# Shaping an antibody against a glutaredoxin-like domain

The starting design is an antibody Fv seated against a glutaredoxin-like domain from Microbacteriaceae. Its VH loops lie mainly along one target helix, while its VL loops cover the beginning of that helix and a neighboring loop. Nothing here comes from measurement: every structure and every effect on binding is predicted.

Target: MTTLTLIGKPDCHLCDVASEIIDTVIAEMPDAAAENIEIVEASIQEDPALYDLWWEKIPVVLIDGELHAHWRLSADRLRSALEDAVVSDMKETR

Starting design: VH: EVQLVQSGGDLVQPGGSLRLSCAVSGFTVSSAYMTWVRQAPGRGLEWVSLILKSGKTNYADSVKGRFTISRDNSKNTLYLQMNSLRVEDTAVYYCARRYRDEELTELADYWGQGTLVTVSS VL: DIQMTQSPSALSASVGDRVTITCQASQDIADFVNWYQQKPGKAPKLLIYDADNLQTGVPSRFSGGGSGTDFTFTISSLQPEDIATYYCHQLMNSPMTFGQGTKVELK

Predicted complex (target, then binder):
């Protein structure tokens, strides 16, 4: 299971853009791959630790807890990273 | 070829309503972020509203609660419904496409020709 | 709200002059700044996106720079057809504010 975490806040245009990119990329992936991805959304307004780490850099996208992107999210780079992460997970699950 | 053809400008009295239209060709209106920008006579550009691909909308504080951005995919048309009009809403209104490229940059790279709304008693 | 303070509000220059316009954001907006040209009676035209990228079809005498809060727009050698008003525009967050504009005139 690959975990994609989007860290943001309400009333954040770049967060809305990132969310739309994530939704589009997941929707374009084969169902088998998409089923291996869990999307977790977190808000810096609800978690002081996330605020201390990320308040200047939202939206933040983590893949399996590792920083993938902040501010700008590339659909092509996200798709490639998710495809690689899902392939690794599927091999381990065998 | 991308084109944005605007209509609906008029002279209206304060408190009145008006709907601006922006007919889109060369792309599907829901496939891009669409925006309204206005310019009062002799003044600078002022951002008015944005609609995302998802349909989420944002407004300038000066128009919030009075203006509604919307689209009709069957007519490939963007709208701005303007209610409770005030003299300070007098402006040329532009619609524009906010295109996202491979770098996910928001480009307002195609603009309508502008339409004049005059609010006067 | 993110305010964009543009200067100067107007300038006069001769053909061939280097023209520089500045824009200051009220908070860090990274490189989320576009520059537009507007001629009288016309819709705005995108020249520079993301602070320093030249839009396709725009002459190379136009350039942009900066990041964070301080941005510049430059015309390396002013031409008669560059007489227009220029605007910076931030796209980091709503409301997507414009600078006040800079009117460029021939001397």
């Amino acid at each position: 299971m690959t975990t994609l975490t989007l860290i943001g806040k309400p009333d954040c245009h770049l967060c809305d853009v990132a969310s739309e990119i994530i939704d589009t990329v997941i929707a374009e992936m084969p169902d088998a791959a998409a089923e291996n991805i869990e999307i977790v959304e977190a808000s810096i307004q609800e978690d002081p630790a996330l605020y201390d780490l990320w308040w200047e850099k939202i939206p933040v996208v983590l893949i399996d807890g590792e920083l993938h992107a902040h501010w700008r999210l590339s659909a092509d780079r996200l798709r490639s990273a998710l495809e690689d992460a899902v392939v690794s997970d599927m091999k381990e699950t065998r | 070829e991308v084109q944005l053809v605007q209509s609906g400008g008029d002279l209206v009295q304060p408190g009145g309503s008006l709907r601006l239209s922006c007919a889109v060709s060369g792309f599907t209106v829901s496939s891009a972020y669409m925006t309204w920008v206005r310019q009062a006579p002799g003044r600078g550009l002022e951002w008015v509203s944005l609609i995302l691909k998802s349909g989420k909308t944002n407004y300038a504080d000066s128009v919030k609660g009075r203006f509604t951005i919307s689209r009709d995919n069957s007519k490939n048309t963007l709208y701005l419904q303007m209610n409770s009009l005030r003299v300070e809403d007098t402006a040329v209104y532009y619609c524009a496409r906010r295109y996202r490229d491979e770098e996910l940059t928001e480009l307002a790279d195609y603009w309508g020709q502008g339409t004049l709304v005059t609010v006067s008693s | 709200d993110i305010q964009m303070t543009q200067s100067p509000s107007a300038l006069s220059a001769s053909v061939g002059d280097r023209v520089t316009i500045t824009c200051q954001a009220s908070q860090d907006i990274a490189d989320f700044v576009n520059w537009y040209q507007q001629k009288p009676g016309k819709a705005p035209k995108l020249l520079i996106y993301d602070a320093d990228n030249l839009q396709t079809g725009v002459p190379s005498r136009f350039s942009g720079g900066g990041s964070g809060t301080d941005f510049t727009f430059t015309i390396s050698s002013l031409q008669p057809e560059d007489i227009a008003t220029y605007y910076c525009h931030q796209l980091m967050n709503s409301p997507m504010t414009f600078g006040q504009g800079t009117k460029v005139e021939l001397k």

Numbering is sequential along each chain. Binder residues carry a VH or VL prefix, and unprefixed residues belong to the target. VH Y33 and VH S54 hydrogen-bond to E20, and VH K56 pairs with D16. VL F32 rests against L14, W71 and R72, while VL D31 and VL D50 both form salt bridges with R72. Each round alters the template, the best design so far.

## The helix and its neighboring loops

If VH takes E to V at position 102 and L to I at position 104, does the binder lose grip? No, its predicted grip stays about the same, and the template stands. Valine removes a negative charge near D76, but isoleucine gives up leucine's packing against I21, L73 and S74. The effects may cancel, or both may be small.

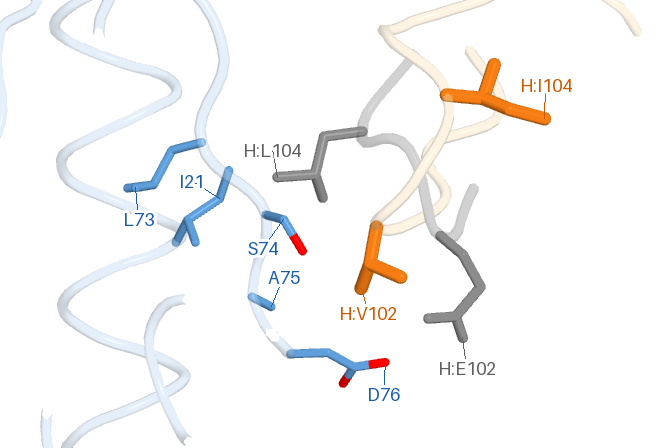
VH E to V at position 102 and L to I at position 104 near I21, L73, S74 and D76, with old side chains gray, new ones orange and target residues blue. Only one of the repeated predictions is pictured each time, with dashes for its possible hydrogen bonds; a bond that most other predictions lack is treated as absent in the text.

With VH L to F at position 50, VL D to K at position 31 and VL N to P at position 93 as the only differences, does binding remain the same? No, it is predicted to fall sharply, with no reliable pose. Lysine may repel R72, proline cannot reproduce asparagine's hydrogen bonds to the D11 and H13 backbone, and phenylalanine adds bulk near H13. Any of these could contribute.

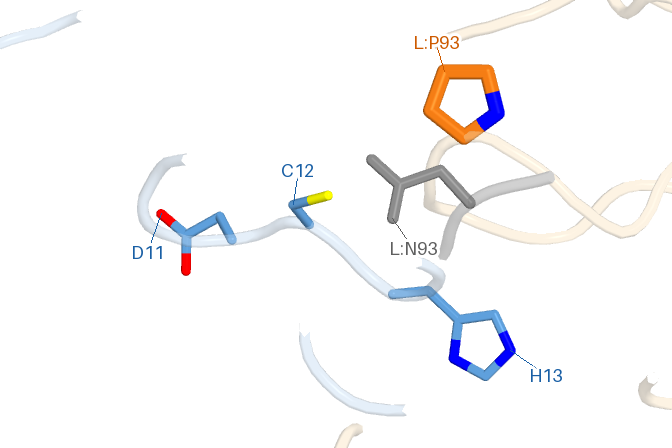
VL N to P at position 93, laid onto the template's pose beside D11, C12 and H13.

How is binding affected by VH Y to F at position 33? Hardly at all in the prediction, so tyrosine stays. The ring keeps V17 and gains H13 but loses its hydrogen bond to E20, suggesting that the hydroxyl is dispensable.

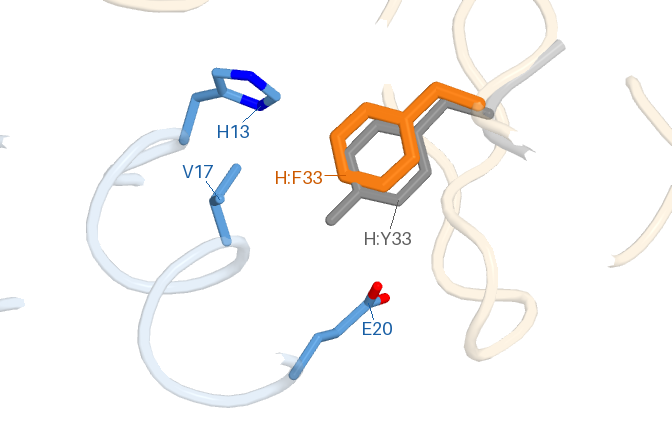
VH Y to F at position 33, with H13, V17 and E20.

Can you tell whether VH K to E at position 53, VL D to K at position 31 and VL M to L at position 92 improve or worsen binding? They greatly worsen predicted binding, leaving no dependable pose. Glutamate lands near E20, lysine again faces R72, and the methionine against L14 is replaced. Charge repulsion is plausible, though no change is isolated.

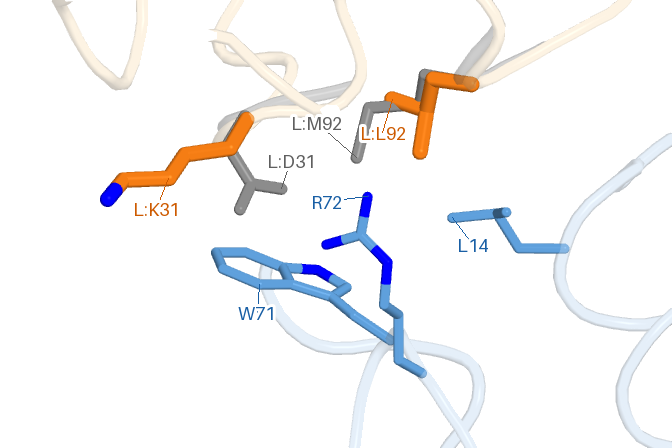
VL M to L at position 92 and D to K at position 31, laid onto the template's pose near L14, W71 and R72.

What do VH S to R at position 54 and VH E to D at position 102 do to affinity? They raise predicted affinity, and both enter the template. Arginine keeps the backbone hydrogen bond to E20 and reaches D23 for a salt bridge. The shorter aspartate no longer sits close to D76. Either electrostatic difference could explain the gain.

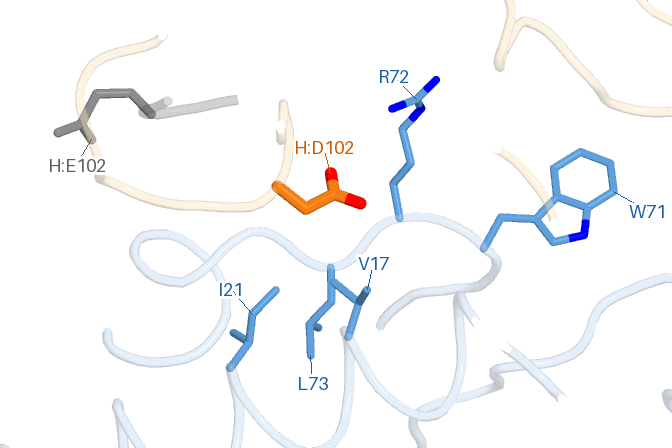
VH E to D at position 102 near V17, I21, R72 and L73, with the old binder laid onto the new pose.

If we make VH R to H at position 54, VH D to E at position 101 and VL F to Q at position 32, does the binder lose grip? Yes, its modelled grip loosens. Histidine loses D23, and glutamine keeps L14 but loses W71 and R72. Either loss could matter, whereas VH position 101 has no steady contact before or after.

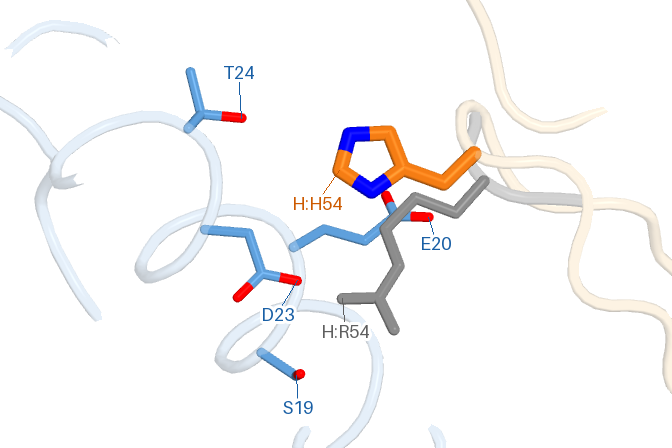
VH R to H at position 54, with S19, E20, D23 and T24.

With only VH L to P at position 52, VL D to R at position 50 and VL N to D at position 93, does binding stay the same? No, computed binding drops steeply, and the pose becomes uncertain. Proline may distort the loop against D16 and E20, arginine replaces a partner of R72 with a like charge, and aspartate cannot donate asparagine's side-chain hydrogen bonds.

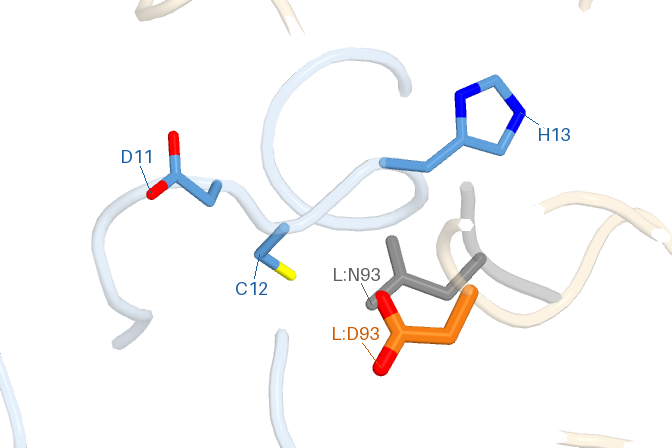
VL N to D at position 93, with D11, C12 and H13.

## CDR-L3 and the VH loops

How is binding affected by VL N to F at position 93? Positively in the prediction, and the change is kept. Hydrogen bonds to the D11 and H13 backbone give way to packing against K9 and C12, a surface that apparently suits a ring. Elsewhere, VH N58 gains a hydrogen bond to D16, while VH R54 loses its salt bridge with D23.

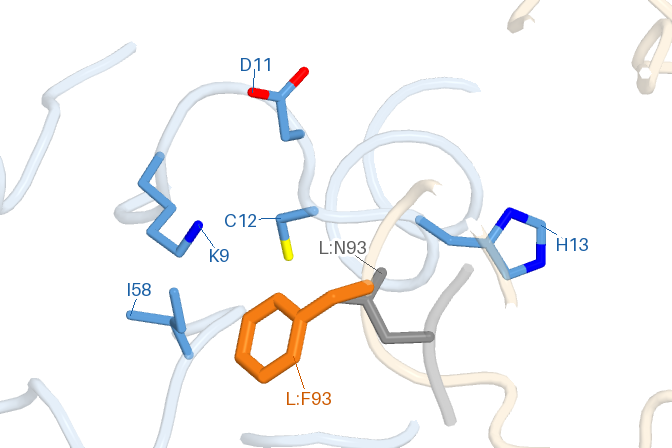
VL N to F at position 93, with K9, D11, C12 and H13.

Does VL M to K at position 92 improve or worsen binding? It greatly worsens predicted binding on this template. Methionine packs against L14 and makes backbone hydrogen bonds with H13 and L14. Lysine instead reaches W71 and the E56 backbone, which probably cannot compensate for losing hold of the helix.

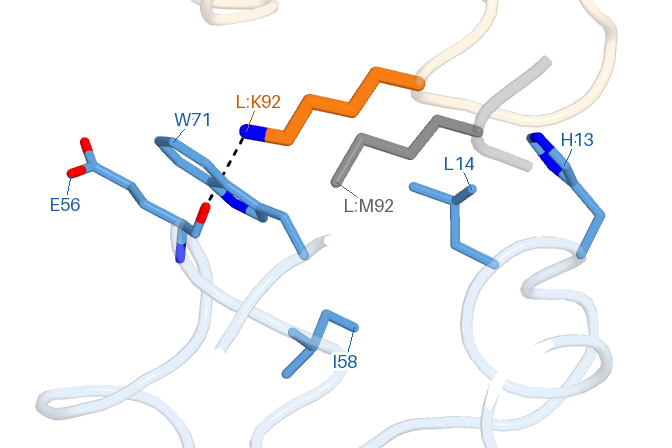
VL M to K at position 92, with H13, L14, E56 and W71.

What does VH R to Y at position 98 do to affinity? It lowers predicted affinity substantially. Neither residue steadily touches the target, so direct contacts offer no explanation. However, VH L104 loses contacts with R72 and S74, and VH E106 loses its hydrogen bond to H13, suggesting that arginine supports the shape of CDR-H3.

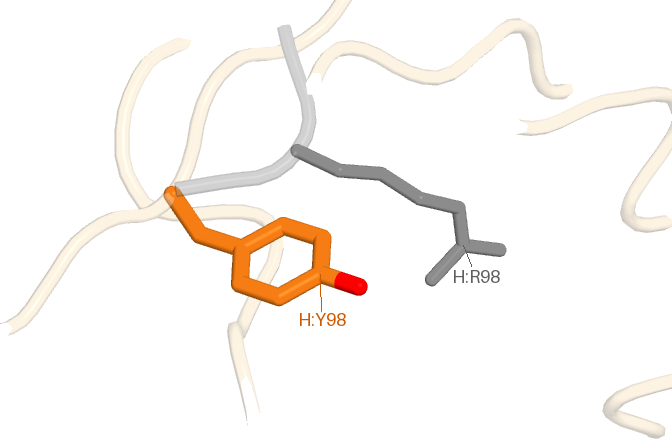
VH R to Y at position 98, with no target residue close enough to draw.

If we introduce VH L to F at position 52, VH K to L at position 53 and VL L to F at position 91, does the binder lose grip? No, its predicted grip tightens, and all three join the template. VH F52 adds H13 and V17 to the existing contacts with D16 and E20, while VH L53 holds E20 as lysine does. VL F91 packs against H13 and L14, which leucine only grazes. The rings may cover the helix more fully, though their contributions cannot be separated.

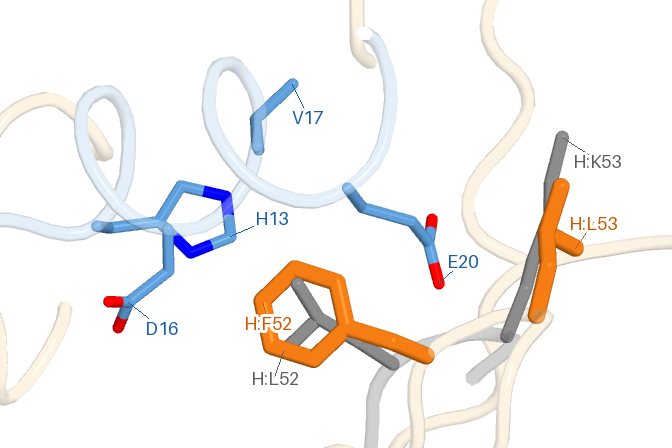
VH L to F at position 52 and K to L at position 53, with H13, D16, V17 and E20.

If VL F to I at position 93 is the only difference, does binding remain the same? No, it is predicted to decrease greatly. Isoleucine merely brushes K9, D11 and H13, losing the packing against K9 and C12. Hydrophobicity alone seems insufficient without the ring's reach and flat face.

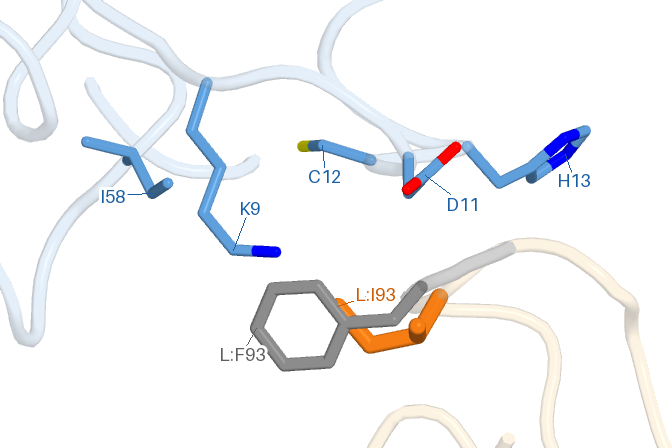
VL F to I at position 93, with K9, D11, C12 and H13.

## The helix flank and the surface around E56

How is binding affected by VH L to I at position 53 and VH R to N at position 54? Negatively, the prediction says. Both backbone hydrogen bonds to E20 survive, but isoleucine loses packing against E20 and asparagine falls short of D23. These losses may outweigh a new salt bridge from VH R100 to E20.

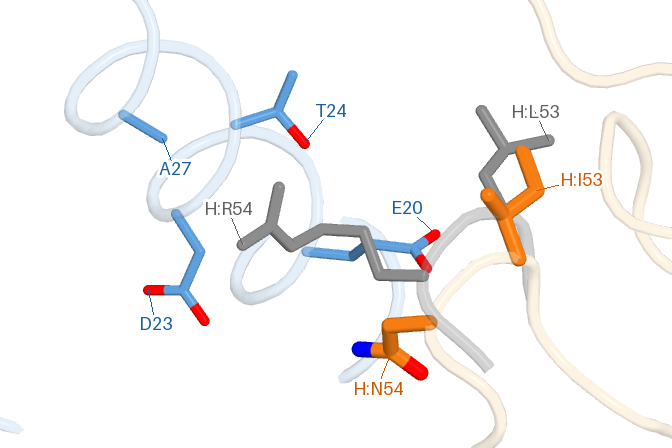
VH L to I at position 53 and R to N at position 54, with E20, D23, T24 and A27.

Can you tell whether VH T to A at position 105, VL D to I at position 31 and VL M to K at position 92 improve or worsen binding? They improve predicted binding and are carried forward. Neither alanine nor isoleucine holds a steady contact, so one salt bridge to R72 disappears. This time lysine preserves the backbone bonds with H13 and L14 and the packing against L14, while adding I58 and the E56 backbone. Its companion changes, or those adopted since its earlier round, may permit this fit.

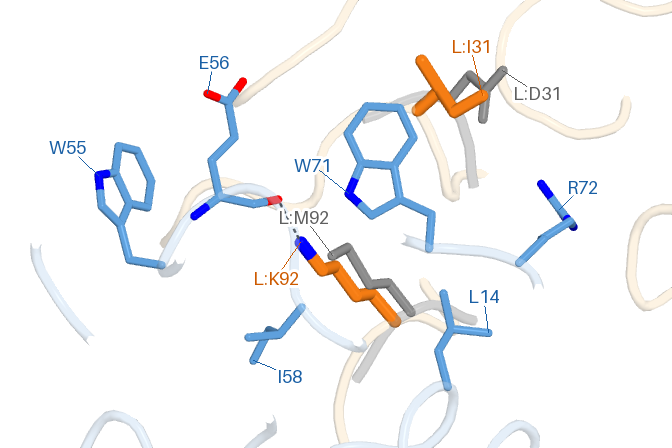
VL M to K at position 92 and D to I at position 31, with L14, E56, I58 and R72.

What does VH R to L at position 100 do to affinity? Nothing meaningful: predicted affinity holds steady, and the template stands. A glancing contact with I21 becomes one with V17, suggesting a peripheral position.

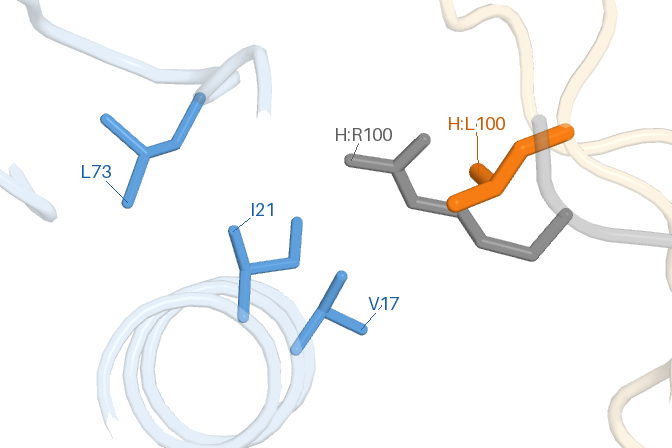
VH R to L at position 100, with V17, I21 and L73.

## The whole interface

The best design carries VH F52, VH L53, VH R54, VH D102 and VH A105, with VL I31, VL F91, VL K92 and VL F93. It is predicted to bind far better than the start, with a confidently modelled interface.

Final design: VH: EVQLVQSGGDLVQPGGSLRLSCAVSGFTVSSAYMTWVRQAPGRGLEWVSLIFLRGKTNYADSVKGRFTISRDNSKNTLYLQMNSLRVEDTAVYYCARRYRDDELAELADYWGQGTLVTVSS VL: DIQMTQSPSALSASVGDRVTITCQASQDIAIFVNWYQQKPGKAPKLLIYDADNLQTGVPSRFSGGGSGTDFTFTISSLQPEDIATYYCHQFKFSPMTFGQGTKVELK

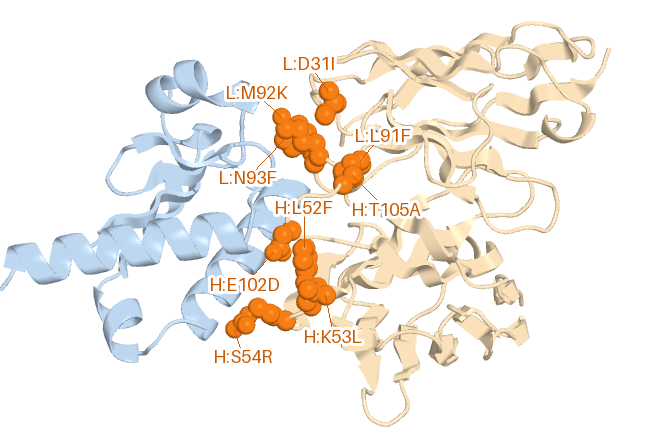
The final complex, with the target pale blue, the binder pale orange and side chains that differ from the start as orange spheres.

So what does this target want? The predictions favor aromatic packing, most clearly VL F93 against K9 and C12. Evidence from combined changes also supports VH F52 along the helix, VL F91 against L14, and VL F32 against W71 and R72. The acidic helix face is met by VH K56 at D16, backbone hydrogen bonds at E20 and a long VH R54 reaching D23, while VL D50 supplies an acidic partner for R72. At VL position 92, lysine is favored only where the backbone bonds to H13 and L14 survive.

The predictions argue against isoleucine at VL position 93 and tyrosine in place of VH R98. Less certainly, because those changes come in groups, they discourage positive charges facing R72, a negative charge beside E20, and proline in the contacting loops.